Scientist: The target is an Smr domain-containing protein from the Terrabacteria group, possibly just one domain of it. What site does our nanobody cover?

Target: MYRVDLHLKGETTESALYHLKQAIALSRKQHEKVLCAIVGYGSRGGTHKIQTAVLQELAVLKEKKQVKDYIIGSDMDLFSPRYQQLKGKEWIPEEVKRAKNPGEVIIIL

Starting nanobody: QVQLVETGGGLVQPGGSLRLSCTASGFTFIFSKMTWYRQAPGKQRELVAVIYSSDNSANYTDSVRGRFTISRDNTKNMVYLQMNSLKPEDTAVYYCNVNGSDSWGQGTQVTVSS

Predicted starting complex, target first:
């Protein structure tokens, strides 16, 4: 499983989306099934814009079938109907299921 | 740092409706699952409804399913609980919560009494 950090110092919305798309392409080339995107948590201003842009882009990529699915780490609980459905269809590494990190988005390729 | 303010409670007759609101700040709202809990006197706080951040999907405890609807407005950082067909058993202080954290507001009292 690859990890990409989209919340580096000085990151812009445009550069974060570029790095996301590069990480997706690399993960596919390497036959990885899951990519973890680190978008950060709790920042003001520019970080909120990156988080919003990443979610919007992933929704577009899912609609275009360029990714299978995605889920924010804190949404991975047994009460979630979406997580139960996803968990039954897709392999998700145990370390991310345990961590449930709200600053991460788990991308199914 | 996390601030949660619940409003919209009140006294209502059985069969009535109320809409609770939760104003949230101090965390990344669009990445947070939001939950309504309630606590009746002498009882443990119990889960009522949750709304997830990835897709705005929701789930409910069985006692409120079909009667209550959780929703969110990410532009206003607000979470709502529409409560219909209220019963005396719904009488409690209602709290919103972020990501299952230990941060709590003062809650809002809902009283359903004939």
């Amino acid at each position: 499983m690859y990890r990409v950090d989209l919340h580096l110092k000085g990151e812009t919305t445009e550069s974060a989306l570029y790095h996301l798309k590069q990480a997706i392409a690399l993960s596919r080339k390497q036959h990885e099934k899951v990519l973890c995107a680190i978008v950060g948590y709790g920042s003001r201003g520019g970080t909120h814009k990156i988080q919003t842009a990443v979610l919007q882009e992933l929704a577009v990529l899912k609609e275009k079938k360029q990714v299978k699915d995605y889920i924010i780490g804190s949404d991975m609980d047994l009460f979630s109907p979406r997580y139960q459905q996803l968990k039954g269809k897709e392999w998700i590494p145990e370390e991310v299921k345990r961590a449930k990190n709200p600053g991460e988005v788990i991308i199914i390729l | 740092q996390v601030q949660l303010v619940e409003t919209g409670g009140g006294l209502v007759q059985p069969g009535g409706s109320l809409r609770l609101s939760c104003t949230a700040s101090g965390f990344t709202f669009i990445f947070s699952k939001m939950t309504w809990y309630r606590q009746a006197p002498g009882k443990q706080r119990e889960l009522v409804a949750v709304i997830y951040s990835s897709d705005n999907s929701a789930n409910y405890t069985d006692s409120v399913r079909g009667r209550f609807t959780i929703s969110r407005d990410n532009t206003k950082n607000m979470v709502y609980l529409q409560m219909n067909s209220l019963k005396p058993e719904d009488t409690a202080v209602y709290y919103c919560n972020v990501n299952g954290s230990d941060s709590w507001g003062q809650g809002t009292q809902v009283t359903v009494s004939s």

Colleague: A surface of helices, strands and loops, mixing hydrophobic patches with charged residues. The complexes are models, and every binding outcome is a prediction drawn from them, not a measurement. Numbering runs sequentially along each chain, without an antibody scheme.

Scientist: In the nanobody's CDR1, Lys33 forms a salt bridge with target Asp77. What does Lys33Phe do?

Colleague: Predicted affinity decreases sharply, and no reliable pose emerges. A bulky, uncharged ring probably suits this acidic spot poorly.

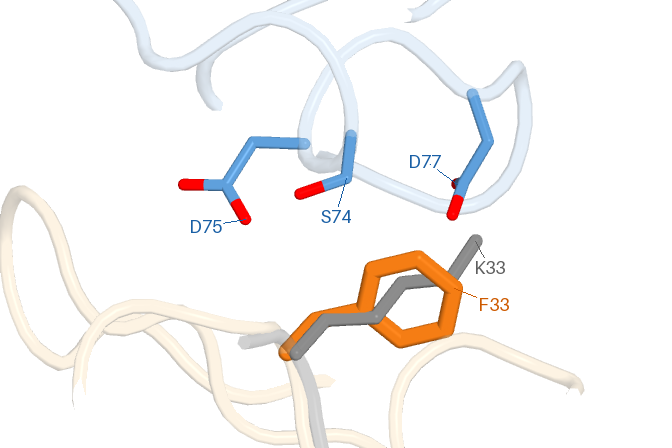
Lys33Phe, overlaid on the earlier pose near Ser74, Asp75 and Asp77, with the old side chain gray, the new one orange and target residues blue. In every panel, a dashed line is a polar contact in that particular model; some don't hold up in repeat predictions, and the text doesn't count them.

Scientist: Thr28, also in CDR1, lies against target Tyr41 and Gln51 and hydrogen-bonds to the Gly42 backbone. And Thr28Ser?

Colleague: Predicted affinity increases, making this the current lead. Serine stays against Tyr41 and hydrogen-bonds to Gln51. Shedding the methyl may let the hydroxyl settle more favorably.

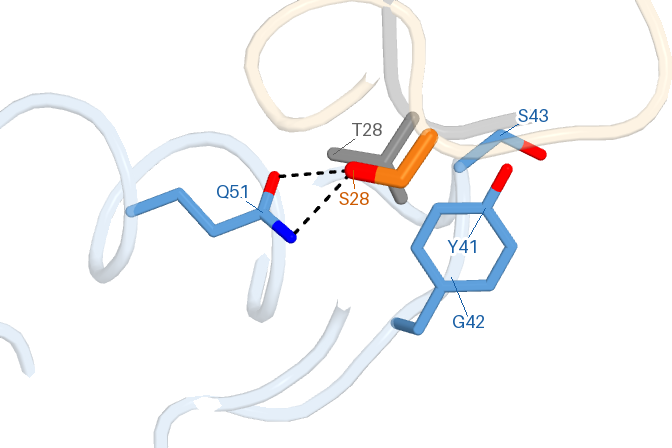
Thr28Ser beside target Tyr41, Gly42 and Gln51.

Scientist: Asn56 in CDR2 has no lasting contact with the target. What about Asn56Gly?

Colleague: Predicted affinity is essentially unchanged, so asparagine stays. Glycine makes no steady contact either.

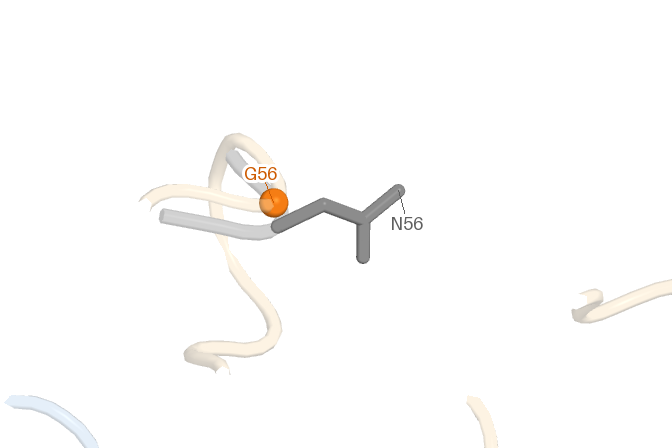
Asn56Gly, with no target residue near enough to draw.

Scientist: Its neighbor Asp55 forms a salt bridge with target Arg82. How does Asp55Thr fare?

Colleague: It decreases predicted affinity. Threonine still touches Arg82 but cannot pair with its charge, the likely cause. The nanobody's Ser54 also loses its hydrogen bond to the target's Ile72 backbone.

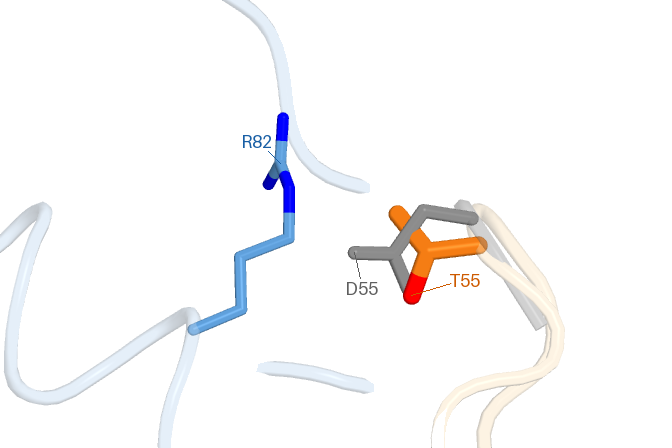
Asp55Thr beside target Arg82.

Scientist: The next step is Phe31Gly/Asn59Asp. Phe31 in CDR1 nestles among target residues including Val39, Leu55, Ile72 and Val105. Asn59 in CDR2 touches target Phe79 and Pro81, hydrogen-bonding to the Phe79 backbone.

Colleague: There is a large decrease in predicted affinity, with no dependable pose. Glycine would vacate a hydrophobic pocket, and aspartate cannot donate asparagine's side-chain hydrogen bond. Either could be responsible.

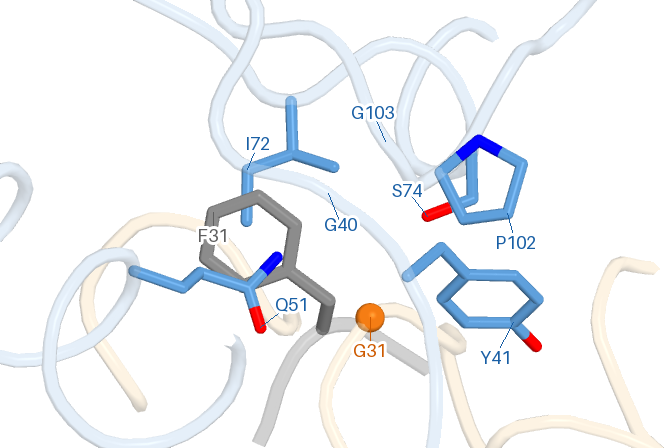
Phe31Gly near target Tyr41, Gln51 and Ile72.

Scientist: What about Phe31Leu/Val50Thr? Phe31 occupies that pocket, and Val50 in CDR2 rests on target Phe79.

Colleague: Predicted affinity decreases. Leucine reaches less of the pocket, while Thr50 and framework Leu47 both lose Phe79. The Asp55 salt bridge goes too, despite new contacts with target Pro81. This step alone cannot apportion the blame.

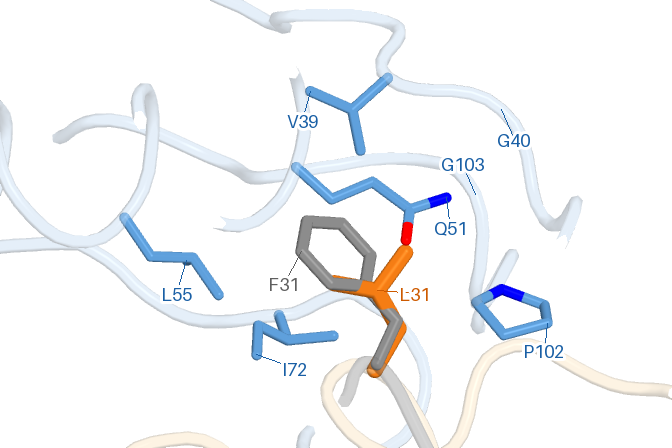
Phe31Leu among target Val39, Gln51, Leu55 and Ile72.

Scientist: Ile30 in CDR1 touches target Gln51 and Thr52 on a helix, and Asp55 pairs with Arg82. What comes of Ile30Tyr/Asp55Glu?

Colleague: Predicted affinity decreases steeply, and the placement becomes uncertain. Tyrosine may crowd the helix, or the longer glutamate may misposition its charge; the effects are not separated.

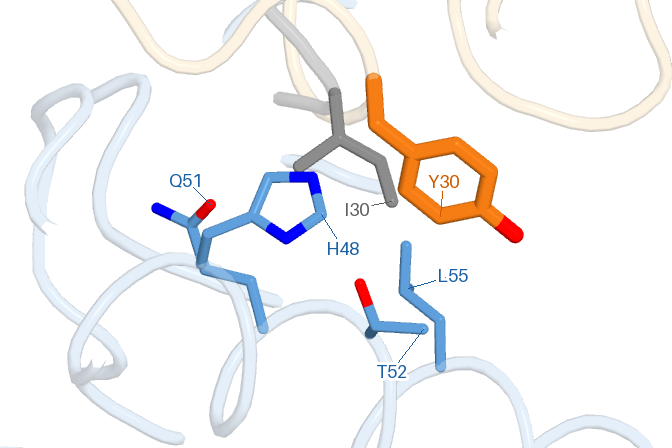
Ile30Tyr near target His48, Gln51, Thr52 and Leu55.

Scientist: Back to Val50, against target Phe79. What does Val50Phe give?

Colleague: A large decrease in predicted affinity, without a trustworthy pose. Aromatic rings can stack, but there is probably too little room here.

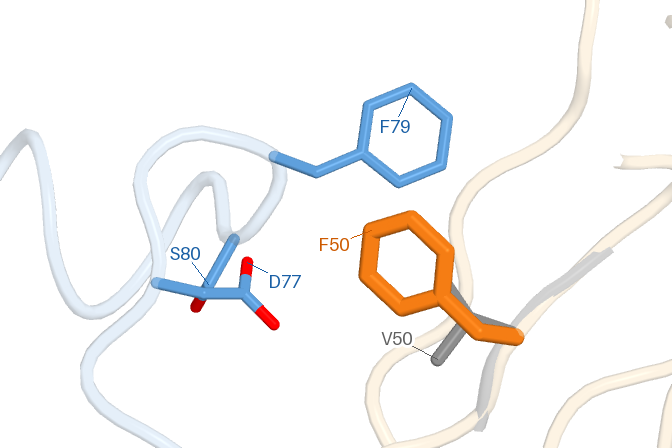
Val50Phe, overlaid on the earlier pose near target Asp77, Phe79 and Ser80.

Scientist: And Phe31Leu by itself, replacing the ring in the hydrophobic pocket?

Colleague: Predicted affinity holds about level, and the current lead keeps phenylalanine. Leucine touches Val39, Tyr41, Gln51 and Ile72 and retains the backbone hydrogen bond to target Ser74, apparently enough. That points to Val50Thr, alone or in combination, for the earlier pair's decrease.

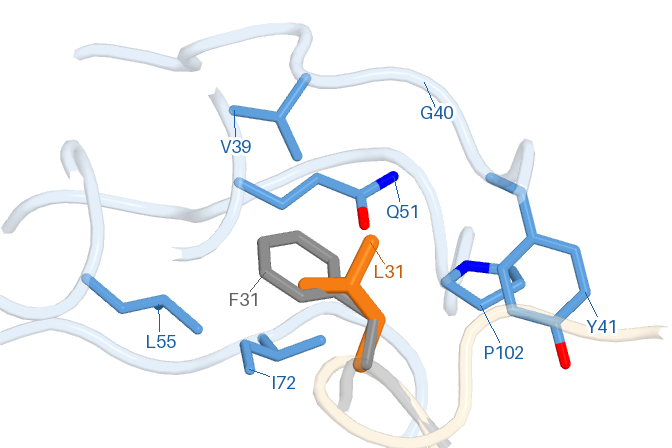
Phe31Leu near target Val39, Tyr41, Gln51 and Ile72.

Scientist: Ser53 in CDR2 hydrogen-bonds to target Asp75 through both backbone and side chain. What happens with Ser53Ala?

Colleague: Predicted affinity increases, and the replacement joins the current lead. Only the backbone bond remains, so the contacts don't explain the gain. Perhaps burying the hydroxyl costs more than its bond repays.

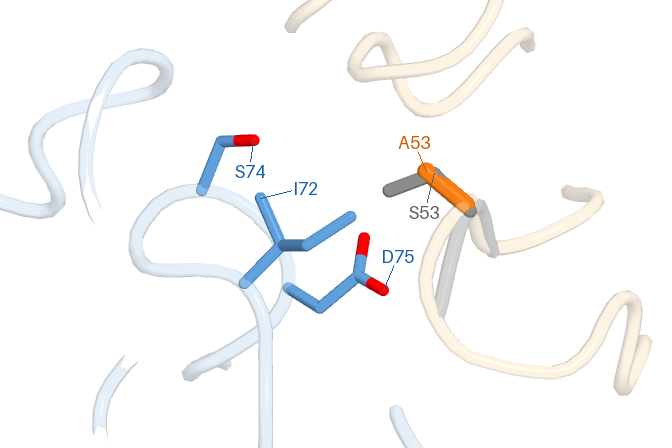
Ser53Ala near target Ile72, Ser74 and Asp75.

Scientist: Ser32 in CDR1 hydrogen-bonds to target Tyr41. How about Ser32Thr?

Colleague: That decreases predicted affinity. Threonine keeps the bond, but Asn99 in CDR3 loses its own to Tyr41. The added methyl may disturb the local arrangement.

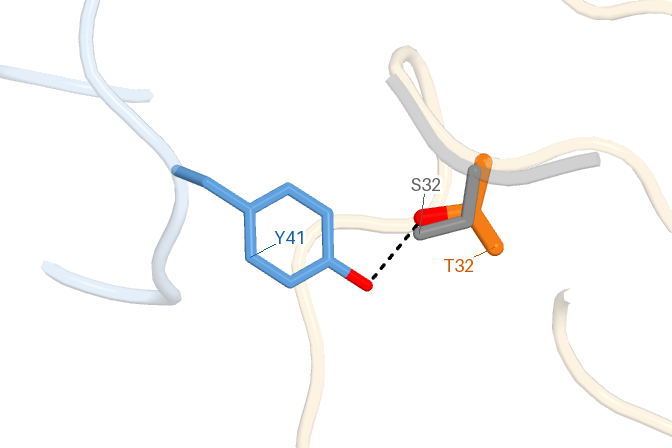
Ser32Thr beside target Tyr41.

Scientist: Ala53 holds target Asp75 through its backbone. And Ala53Val?

Colleague: Predicted affinity decreases, although valine keeps that bond and adds contact with target Ile72. A branched side chain may fit awkwardly where alanine sits comfortably.

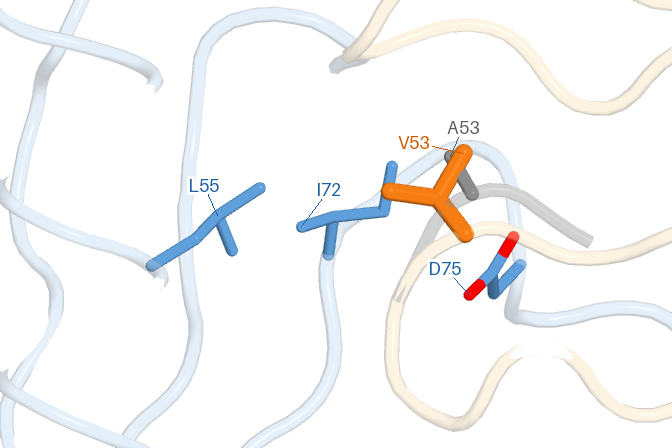
Ala53Val near target Leu55, Ile72 and Asp75.

Scientist: Ser28 touches target Tyr41 and Gly42 and hydrogen-bonds to Gln51, while Lys33 pairs with Asp77. What does Ser28Asp/Lys33Pro do?

Colleague: We see a decrease in predicted affinity. Aspartate keeps only the Gln51 bond, and proline touches target Ser74 but forms no salt bridge. Nanobody Ser32 and Asn99 also release Tyr41. Any of these losses could contribute.

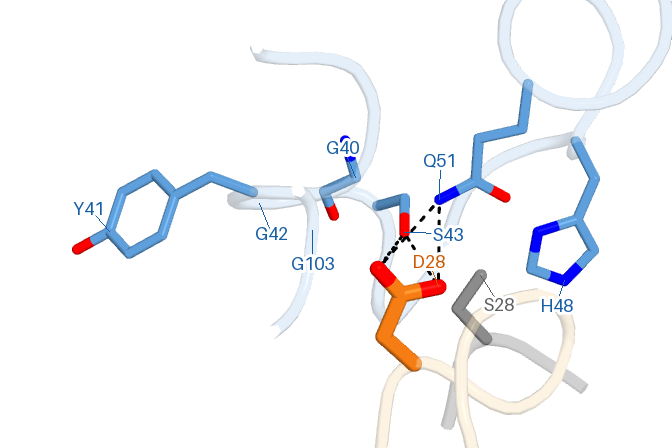
Ser28Asp near target Tyr41, Gly42 and Gln51.

Scientist: Take Ser28Glu/Asp55Leu, changing that same serine and the partner of target Arg82.

Colleague: Predicted affinity decreases greatly, leaving no convincing pose. Leucine cannot make the salt bridge, and glutamate may be too long for serine's niche, though neither is tested alone.

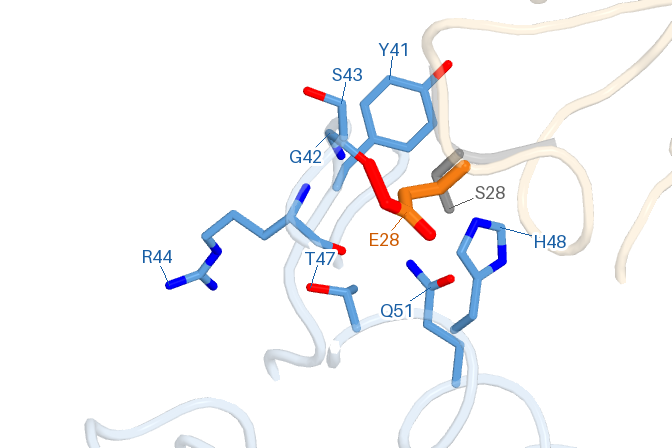
Ser28Glu near target Tyr41, Gly42, His48 and Gln51.

Scientist: In CDR2, Tyr52 lies across target Asp75, Asp77, Ser80 and Pro81, hydrogen-bonding to Asp77 and the Ser80 backbone. Ala58 only grazes Pro81. What about Tyr52Lys/Ala58Pro?

Colleague: The decrease in predicted affinity is large, and the pose is unresolved. Lysine might seem suited to the aspartates, but lacks tyrosine's broad ring and hydroxyl. Proline could also distort the backbone.

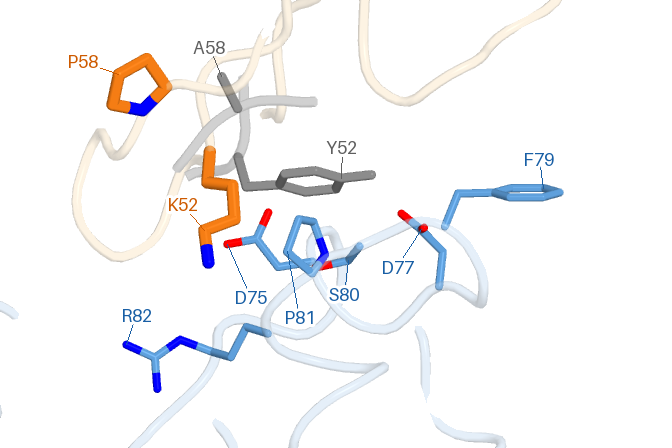
Tyr52Lys/Ala58Pro near target Asp75, Asp77, Ser80 and Pro81.

Scientist: In the current lead, Ile30 touches target His48. Ser54 touches target Ile71 and hydrogen-bonds to Asp75 and the Ile72 backbone. How does Ile30Val/Ser54Thr fare?

Colleague: Predicted affinity increases, and both replacements are carried forward. Valine touches His48 and Gln51; threonine keeps serine's bonds and adds target Tyr70 and Arg82. Phe31 gains target Pro102 and Glu104, and framework Asn74 bonds to His48 through its backbone, while Ser32 and Asn99 let go of Tyr41. A snugger overall fit seems plausible, but neither replacement can take the credit alone.

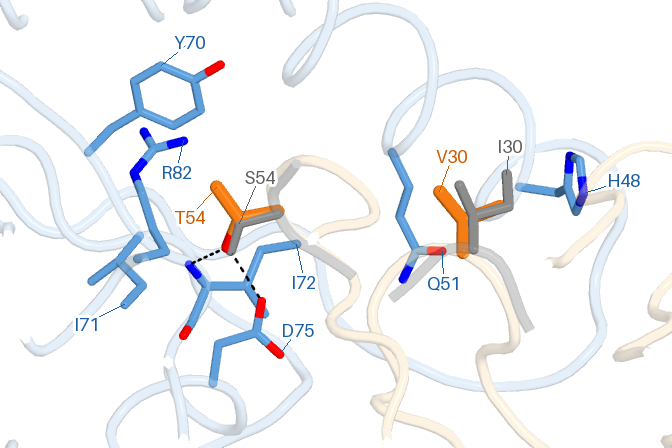
Ile30Val/Ser54Thr near target His48, Gln51, Tyr70, Ile71 and Asp75.

Scientist: Asn56 still has no stable target contact. What does Asn56Gly do in this background?

Colleague: Predicted affinity barely moves, so the current lead stands. Glycine remains out of steady contact, with only minor shifts elsewhere.

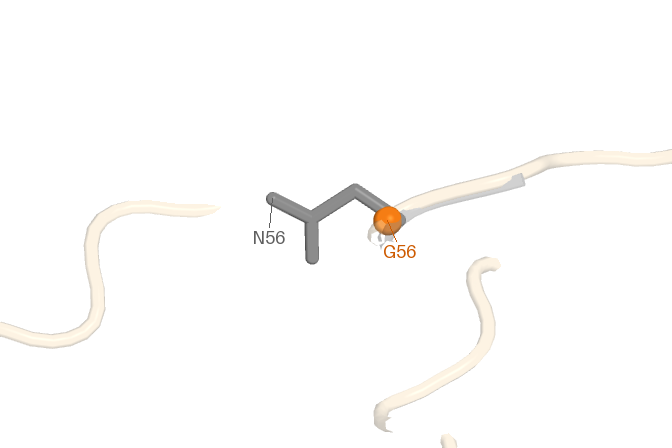
Asn56Gly, with no target residue within drawing range.

Scientist: Which design comes out best overall?

Colleague: The one carrying Thr28Ser/Ile30Val/Ser53Ala/Ser54Thr. Its predicted affinity is far above the starting design's, and its interface is modeled with confidence.

Final nanobody: QVQLVETGGGLVQPGGSLRLSCTASGFSFVFSKMTWYRQAPGKQRELVAVIYATDNSANYTDSVRGRFTISRDNTKNMVYLQMNSLKPEDTAVYYCNVNGSDSWGQGTQVTVSS

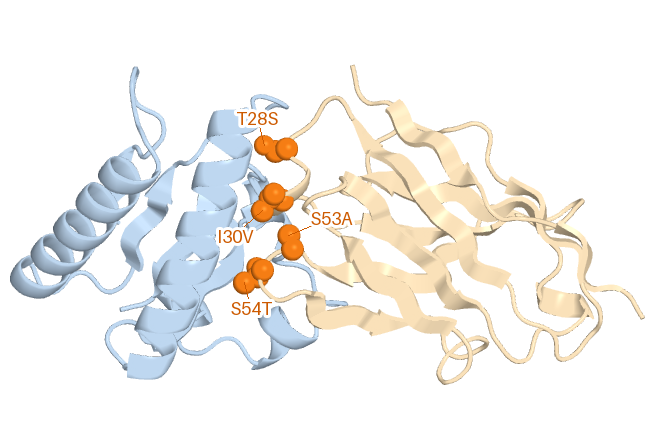
The whole final complex, with the target pale blue, the nanobody pale orange and side chains that differ from the start as orange spheres.

Scientist: So what does this target want from a binder?

Colleague: The predictions favor an interface carried mainly by CDR1 and CDR2. Nanobody position 31 needs a substantial hydrophobe, phenylalanine or leucine, for the pocket around target Val39 and Ile72. Lys33 and Asp55 supply opposite charges for target Asp77 and Arg82. Tyr52 spans the stretch from target Asp75 to Pro81, while Leu47, a compact Val50 and Asn59 hold target Phe79.

Elsewhere they favor small side chains: serine at 28 and 32, alanine at 53, and valine at 30 together with threonine at 54. Position 56 accepts asparagine or glycine. They argue against removing either salt bridge, putting a ring or polar group at 50, or adding branching at 32 or 53. An extra contact helps only if the side chain fits.